# Nanobody mutations at a loop-rich site on a DUF3253 protein

A surface made largely of loops poses a mixed chemical problem. Proline rings offer small nonpolar patches, exposed backbone groups need hydrogen-bond partners, and charged side chains are costly to take out of water. Such a surface is presented here by the target, a DUF3253 domain-containing protein from Ruficoccus, and the binder is a 114-residue nanobody. All structures are predicted, and every statement about binding is inferred from them without measurement.

Target sequence: MDEAKMRRVIFGVTRERGESGTACPSDAARKISPYKWRALMPQIIGAARRMAADGEIVMVQNGQPVDPATAKGAFRLRLPPGKF

Starting nanobody: DVQLQESGGGLVQAGGSLRLSCAASGSISSFNLTGWWRQAPGKEREFVARIFKGGSTKLADSVKGRFTISIDSAENTLALQMNRLKPEDTAVYYCFAMNSDVYWGQGTQVTVSS

Here is the predicted structure of the unmutated complex.
């Protein structure tokens, strides 16, 4: 799937939650394919981690920002400070 | 409750260096994500750099190779070392610190003359 499209959808679902809210990566997958979203999850998670490494999004665990280079396990997404 | 204060700004000639510091009323090292944004007159805020508590950094393309972001454990401050400054680096520089909430400093002016 197109990297640019994945990034736009990921950012879009995250932005819909507002400045202090969080989204699940599955929100982006479901928006792309409501019935087959589970098959998309590995690609969406990969794109979200690349966005976080680039500073375009913030990965969150237990309500706290986490470093995409070292964080393991499930995560949520949040807008970075000052962006958009 | 959390207050951030920048320092180290000023006037410098092009090619010069400045070091900005940001201190928190509690402890800057307690934040998982800290960084810097800047705003030039008449422009929108621009990302400069961020650092995670574990040391992972990201800098804007416009400042890569010239600026370095770090956390100074001894001083308990967030630092931005700015080398080879250009007139286009002229801006108010704001630090931010983030856990569940986001906090911003009041800004420090950096002016680079030609």
């Amino acid at each position: 799937m197109d990297e640019a499209k994945m990034r736009r959808v990921i950012f879009g679902v995250t932005r819909e939650r507002g400045e202090s809210g969080t989204a699940c990566p599955s929100d982006a997958a479901r928006k792309i394919s409501p019935y087959k979203w589970r098959a998309l999850m590995p690609q969406i998670i990969g794109a979200a981690r690349r966005m976080a490494a680039d500073g375009e999004i913030v990965m969150v665990q237990n309500g706290q920002p986490v470093d995409p280079a070292t964080a393991k396990g499930a995560f949520r997404l949040r807008l970075p400070p000052g962006k958009f | 409750d959390v207050q951030l204060q920048e320092s180290g700004g000023g006037l410098v000639q092009a090619g010069g260096s400045l070091r900005l510091s940001c201190a928190a009323s509690g402890s800057i090292s307690s934040f998982n994500l800290t960084g810097w944004w800047r705003q030039a007159p008449g422009k929108e805020r621009e990302f400069v750099a961020r650092i995670f508590k574990g040391g992972s950094t990201k800098l804007a393309d416009s400042v890569k190779g010239r600026f370095t972001i770090s956390i100074d454990s001894a001083e308990n401050t967030l630092a931005l070392q700015m080398n080879r400054l250009k007139p286009e680096d002229t801006a108010v520089y704001y630090c931010f610190a983030m856990n569940s909430d986001v906090y911003w400093g009041q800004g420090t002016q950096v002016t680079v003359s030609s």

Residues are numbered sequentially along each chain, without an antibody numbering scheme. Each trial mutates the reference, meaning the best design so far, and is compared with it.

In the starting model, the binder's CDR1 and CDR2 loops meet the target loop running from Gly63 to Pro68, and CDR2 also reaches the helix residues Ala53 and Asp54. CDR3 spans the target's Gln64, Pro65, Arg78 and Pro81, while framework tryptophans lie against its C-terminal tail.

## The Gly63–Pro68 loop and the neighboring helix

Trial 1 makes S56Y+N99R. Ser56, in CDR2, only grazes target Asp67, and Asn99, in CDR3, rests against target Gln64. The pair is predicted to reduce binding. Tyr56 hydrogen-bonds to the backbone of target Ala53 and lies along Asp67, Pro68 and Ala69, whereas Arg99 makes only glancing contacts. The tyrosine's added contacts may not offset the looser fit at 99, but the two effects cannot be separated.

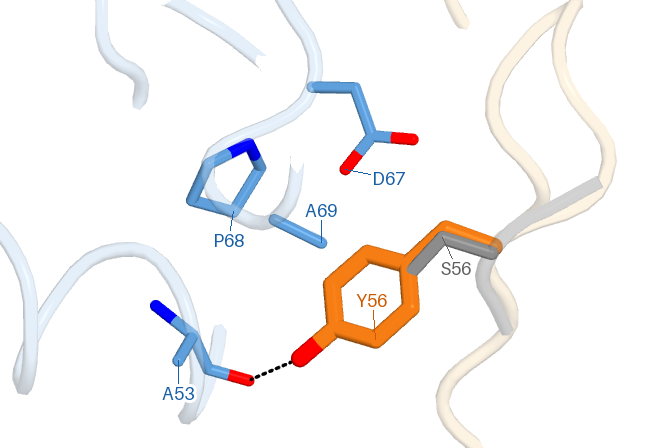
S56Y near target Ala53, Asp67, Pro68 and Ala69, with the old side chain in gray, the new one in orange and target residues in blue. These views use one predicted model apiece and draw its polar contacts as dashes; the text goes by what most predictions agree on, which may be fewer bonds.

Trial 2 makes N32K+L33R in CDR1. Both original residues touch target Pro65, and Asn32 also hydrogen-bonds to its backbone. The variant's predicted affinity falls sharply. The nanobody adopts a different pose, in which both new residues form salt bridges with target Asp67 and Arg33 touches Ala53. Exposed charge pairs are probably a poor exchange for the close fit around the proline.

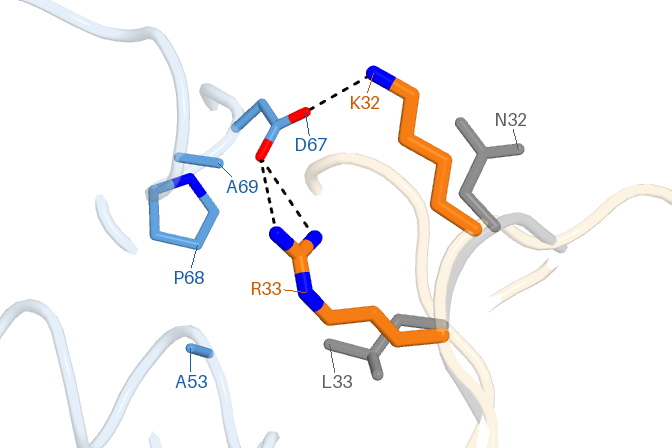
N32K+L33R with target Ala53, Asp67, Pro68 and Ala69, the old binder superimposed on the new pose.

Trial 3 makes S100T in CDR3, where Ser100 hydrogen-bonds through its backbone to target Arg78. The prediction shows no real departure from the reference, which is retained. Thr100 keeps that bond and adds others to target Gln64 and the Gly63 backbone. These may merely replace hydrogen bonds to water.

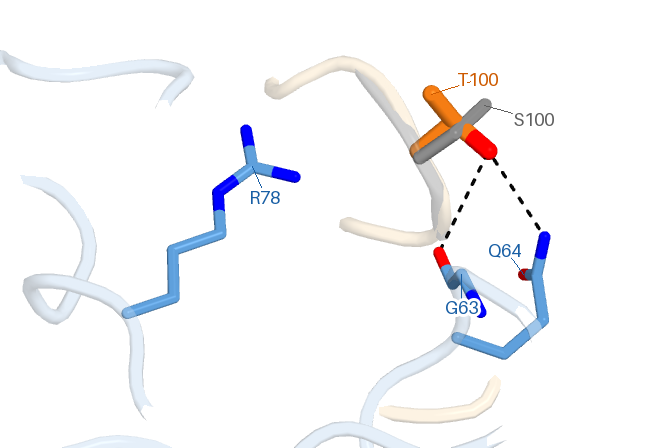
S100T beside target Gly63, Gln64 and Arg78.

Trial 4 makes S56Q, replacing the serine that brushes target Asp67. The mutation weakens modelled binding. Gln56 leans against the aspartate without hydrogen-bonding to it, so it may shield polar groups from water with nothing in return.

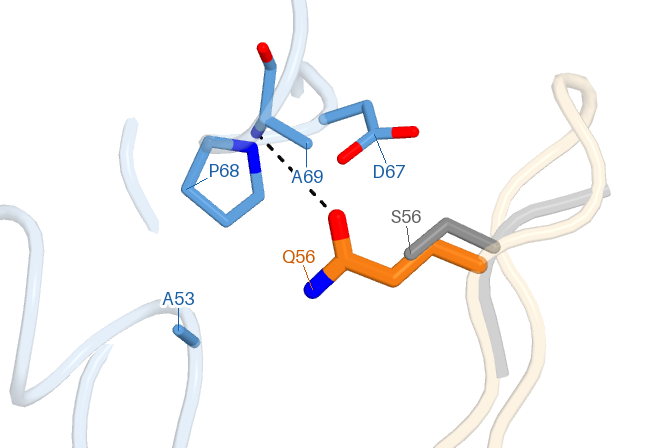
S56Q near target Ala53, Asp67, Pro68 and Ala69.

Trial 5 makes R50W in CDR2, where Arg50 hydrogen-bonds to the backbone of target Ala53. Predicted affinity is roughly maintained, and the reference stands. The indole contacts target Gly55, Val58 and Pro80, while the arginine's bond and that between binder Asn32 and target Pro65 disappear. Nonpolar contact seems to compensate for the lost polar interactions.

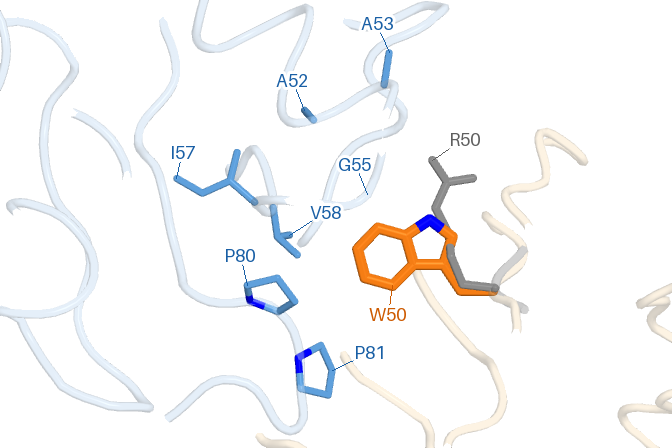
R50W among target Ala53, Gly55, Val58 and Pro80.

## The faces of Pro65 and Pro81

Trial 6 makes L33Q+V102M. Leu33 sits against target Pro65, and Val102, in CDR3, against target Pro81. The result is a steep predicted decline from the reference. No reliable pose emerges, so the new contacts are unknown. A polar amide beside one proline or a longer chain beside the other could be responsible.

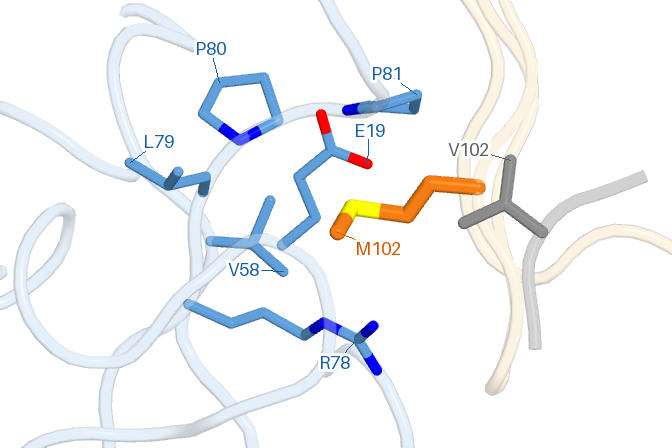
V102M with target Val58, Arg78, Pro80 and Pro81.

Trial 7 makes L33V+R50Y, altering the leucine on target Pro65 and the arginine bonded to target Ala53. Together they greatly reduce expected binding. The model cannot place this variant with confidence. Since position 50 tolerates tryptophan, the shortened side chain at 33 is the likelier cause, although tyrosine need not behave like tryptophan.

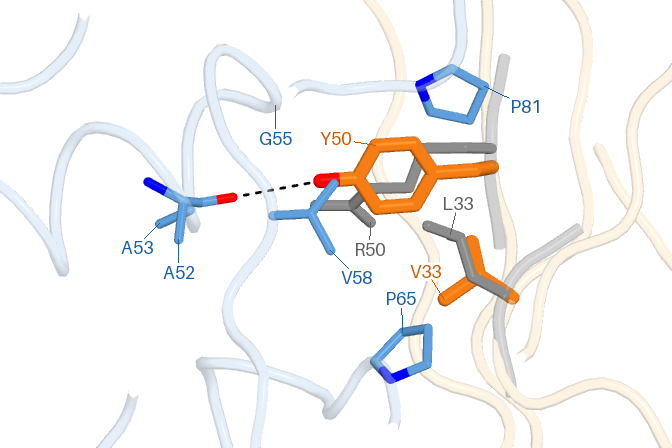
L33V+R50Y with target Ala53, Val58, Pro65 and Pro81.

Trial 8 makes F52L+N99T. Phe52, in CDR2, covers target Val66, Asp67 and Pro68, and Asn99 adjoins target Gln64. Computed affinity decreases. Leu52 reaches only Asp67 and Thr99 makes marginal contacts, though binder Arg45 now meets target Gly82 and Phe84. A flat ring plausibly covers this stretch of loop better than a branched chain does.

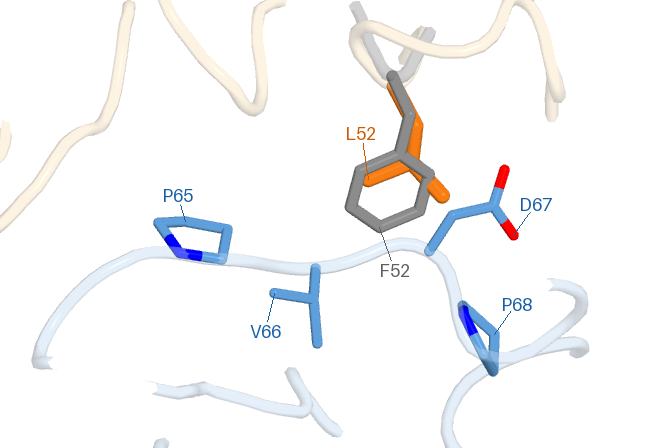
F52L against target Pro65, Val66, Asp67 and Pro68.

## Gln64 and its surroundings

Trial 9 makes N99T alone, at the residue next to target Gln64. The prediction improves on the reference, and this variant takes its place. Thr99 still touches Gln64, and the main changes lie elsewhere. Binder Leu33, Trp37 and Arg50 gain contact with the target's terminal Phe84, while Trp37 loses its hydrogen bond to the Pro81 backbone, and Met98 and Trp104 lose contact with Pro81 and Gly82, respectively.

Burial of the target's phenyl ring could explain the gain, although the contacts do not show how threonine brings it about. The result also points to F52L as the liability in trial 8.

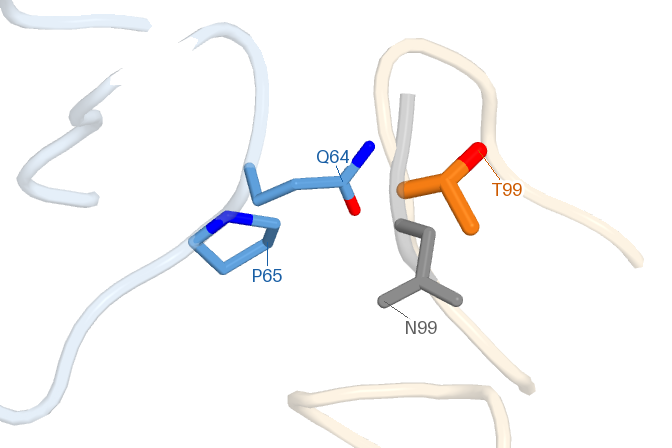
N99T beside target Gln64 and Pro65.

Trial 10 makes N32D+T99N, changing the asparagine bonded to the backbone of target Pro65 and reverting the threonine beside Gln64. Predicted binding is much weaker. Asp32 touches Pro65 without the hydrogen bond, Asn99 makes little contact, and binder Leu33, Trp37 and Phe47 all release target Phe84. A carboxylate cannot donate to a backbone carbonyl as an amide can, which probably compounds the cost of the reversion.

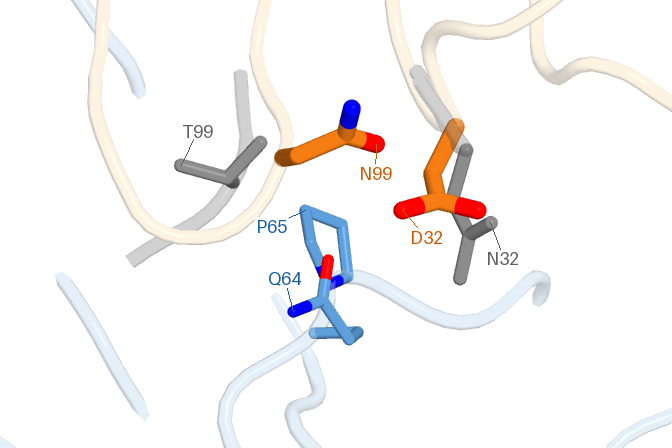
N32D+T99N near target Gln64 and Pro65.

Trial 11 makes F52V, removing a ring that in the current reference spans target Pro65 through Pro68. Modelled affinity drops steeply, and no dependable pose is found. Together with the leucine variant, this suggests that the loop needs a broad side chain at 52.

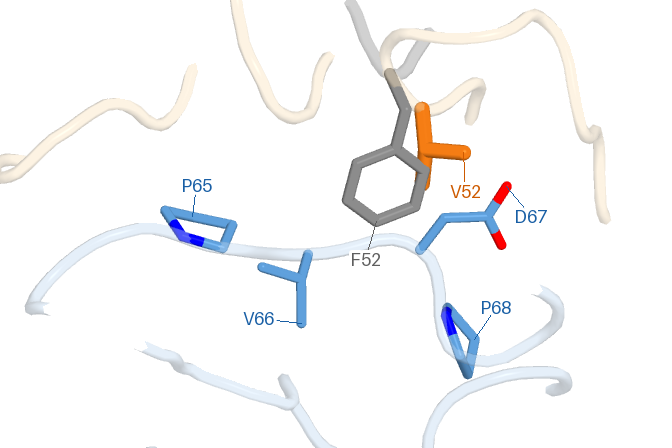
F52V with target Pro65, Val66, Asp67 and Pro68.

Trial 12 makes N32R, replacing the hydrogen-bond partner of target Pro65. The prediction is a decline from the reference. Arg32 touches the proline but forms no bond to it. Binder Leu33, Trp37 and Phe47 again lose target Phe84, while Trp37 and Arg45 bond to the backbone of the target's tail. A short, neutral amide appears to suit position 32 better than either charge.

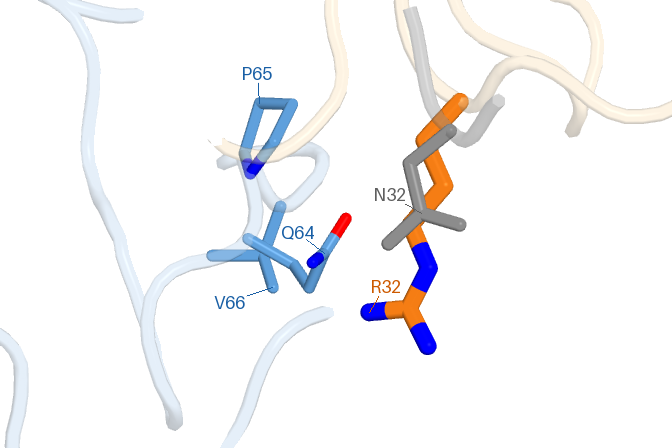
N32R beside target Gln64, Pro65 and Val66.

## The region around Arg78

Trial 13 makes S100I, at the serine whose backbone binds target Arg78. The mutation leaves predicted binding about as it was and is not carried forward. Ile100 preserves the backbone bond and adds a contact with target Gly63, apparently too little to matter.

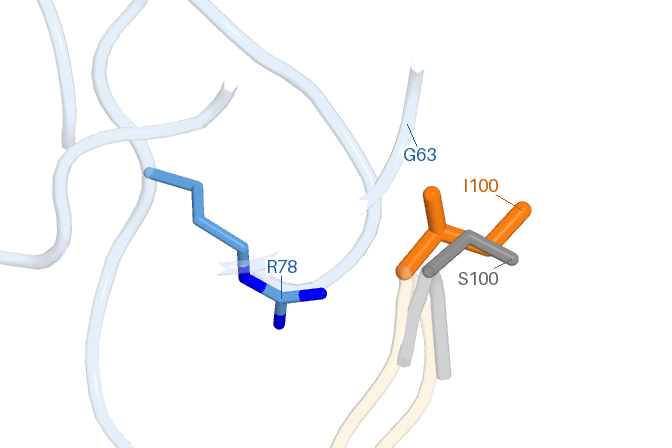
S100I with target Gly63 and Arg78.

Trial 14 makes S100V at the same serine opposite target Arg78. Expected affinity decreases. The backbone bond survives, but Val100 adds no contact, and binder Leu33, Trp37 and Phe47 let go of target Phe84. Branching near the backbone is an unlikely explanation, since threonine and isoleucine share it. Valine may simply lack both the hydroxyl of one and the reach of the other.

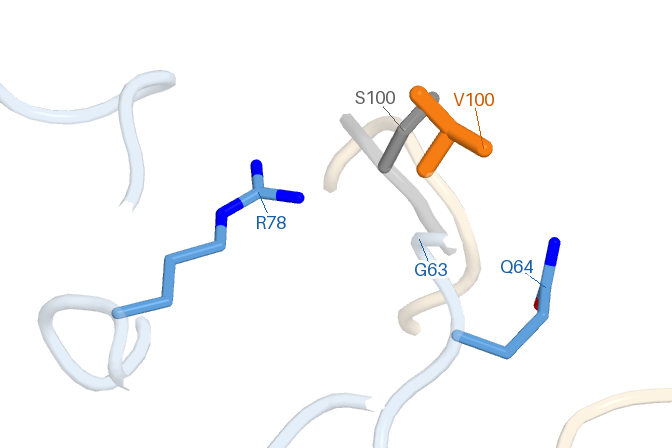
S100V near target Gly63, Gln64 and Arg78.

Trial 15 makes S100L+D101E in CDR3. Ser100 supplies the backbone bond to target Arg78, which Asp101 only skims. Predicted binding improves, and the variant becomes the reference. Leu100 keeps the bond and reaches target Val60 as well as Gly63, while Glu101 sits at the margin near target Ser20. In CDR1, Ser30 gains a backbone hydrogen bond to target Gln64, and Asn32 also comes against that residue. The leucine's nonpolar contact with Val60 is a plausible source of the gain, but neither mutation is tested alone.

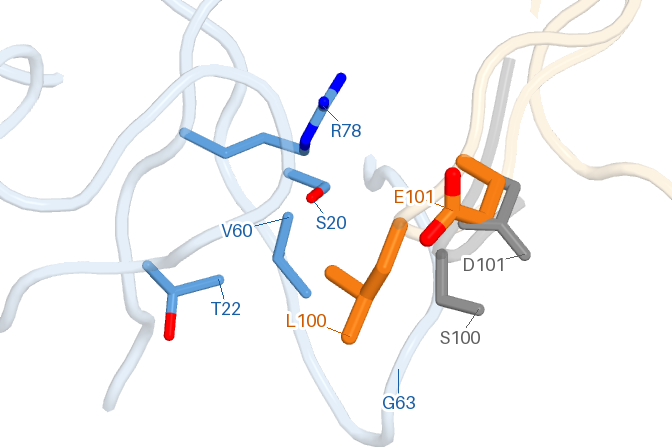
S100L+D101E with target Ser20, Thr22, Val60, Gly63 and Arg78.

## The C-terminal tail and adjoining surface

Trial 16 makes K58N+M98E. Binder Lys58, in CDR2, lies against target Phe84, and Met98, in CDR3, lies among target Val58, Pro65, Arg78 and Pro81. The pair greatly weakens computed binding. No trustworthy pose results. A carboxylate is probably costly in this largely nonpolar setting despite the nearby arginine, and shortening residue 58 may also uncover Phe84.

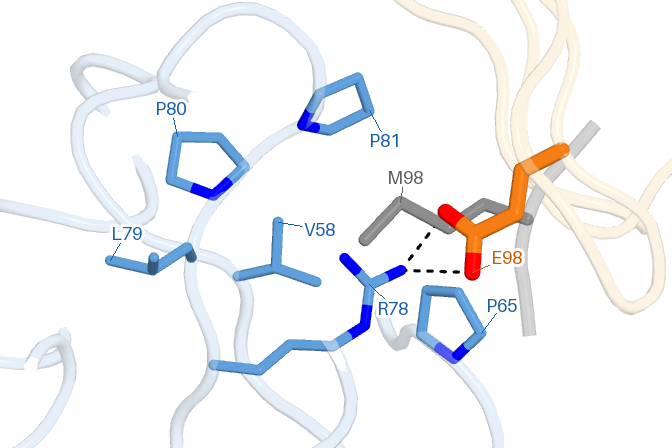
M98E among target Val58, Pro65, Arg78 and Pro81.

Trial 17 makes L33V alone, at a leucine that now bridges target Pro65 and Phe84. Predicted affinity is far lower. Val33 touches only the proline. Binder Trp37 also loses Phe84, Phe52 loses Pro65, and the bond from Ser30 to target Gln64 breaks. Leucine's extra length seems to support both halves of the interface, consistent with trial 7.

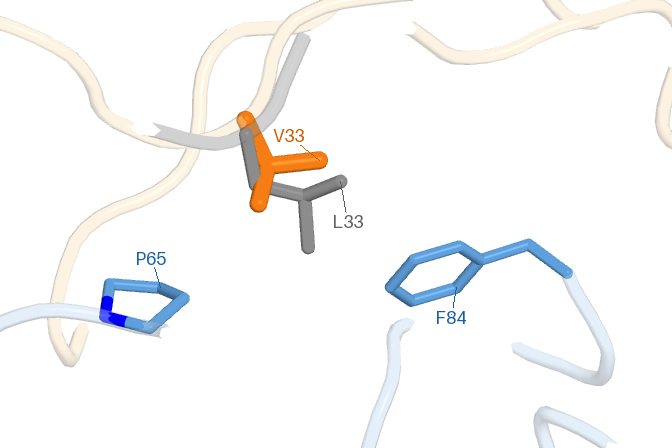
L33V with target Pro65 and Phe84.

Trial 18 makes F96L in CDR3, where Phe96 contacts target Phe84. The modelled outcome is a decline from the reference. Leu96 touches target Pro81 instead, and binder Trp37 loses contact with Gly82. The missing contact between aromatic rings is the likely cause.

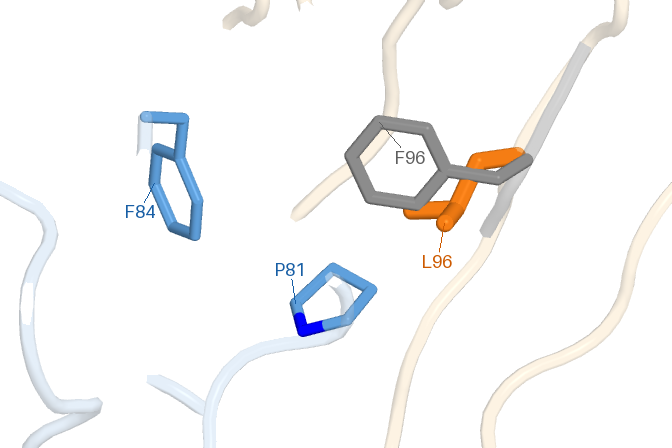
F96L with target Pro81 and Phe84.

## The interface as a whole

The best design is that of trial 15, which carries N99T+S100L+D101E. It is predicted to bind better than the starting nanobody, with a confidently modelled interface.

Final nanobody: DVQLQESGGGLVQAGGSLRLSCAASGSISSFNLTGWWRQAPGKEREFVARIFKGGSTKLADSVKGRFTISIDSAENTLALQMNRLKPEDTAVYYCFAMTLEVYWGQGTQVTVSS

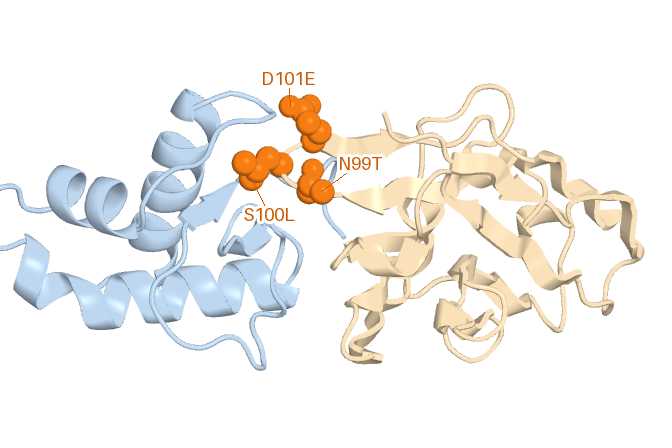
The final complex, with the target in pale blue, the binder in pale orange and side chains that differ from the start as orange spheres.

The predictions favor a binder that grips the target's Gly63–Pro68 loop while enclosing its terminal Phe84. On the loop, they favor a neutral amide at binder position 32 for the Pro65 backbone, a broad aromatic ring at 52, and a small serine at 56, which hydrogen-bonds to Asp67 in the final model. Leu33 links the loop to Phe84, whose enclosure is completed by binder Trp37, Phe47, Arg50, Lys58 and an aromatic residue at 96.

In CDR3, the models favor threonine at 99 and leucine at 100, the latter tested only alongside Glu101. They also support keeping the backbone bond to target Arg78 and, less directly, the nonpolar Met98 and Val102 against target Pro81.

The changes they disfavor are smaller side chains at 33, 52 or 96, larger ones at 56, valine at 100, and new charges around target Pro65. Extra hydrogen bonds and salt bridges are not enough by themselves to raise predicted affinity, which here appears to depend more on close nonpolar fit.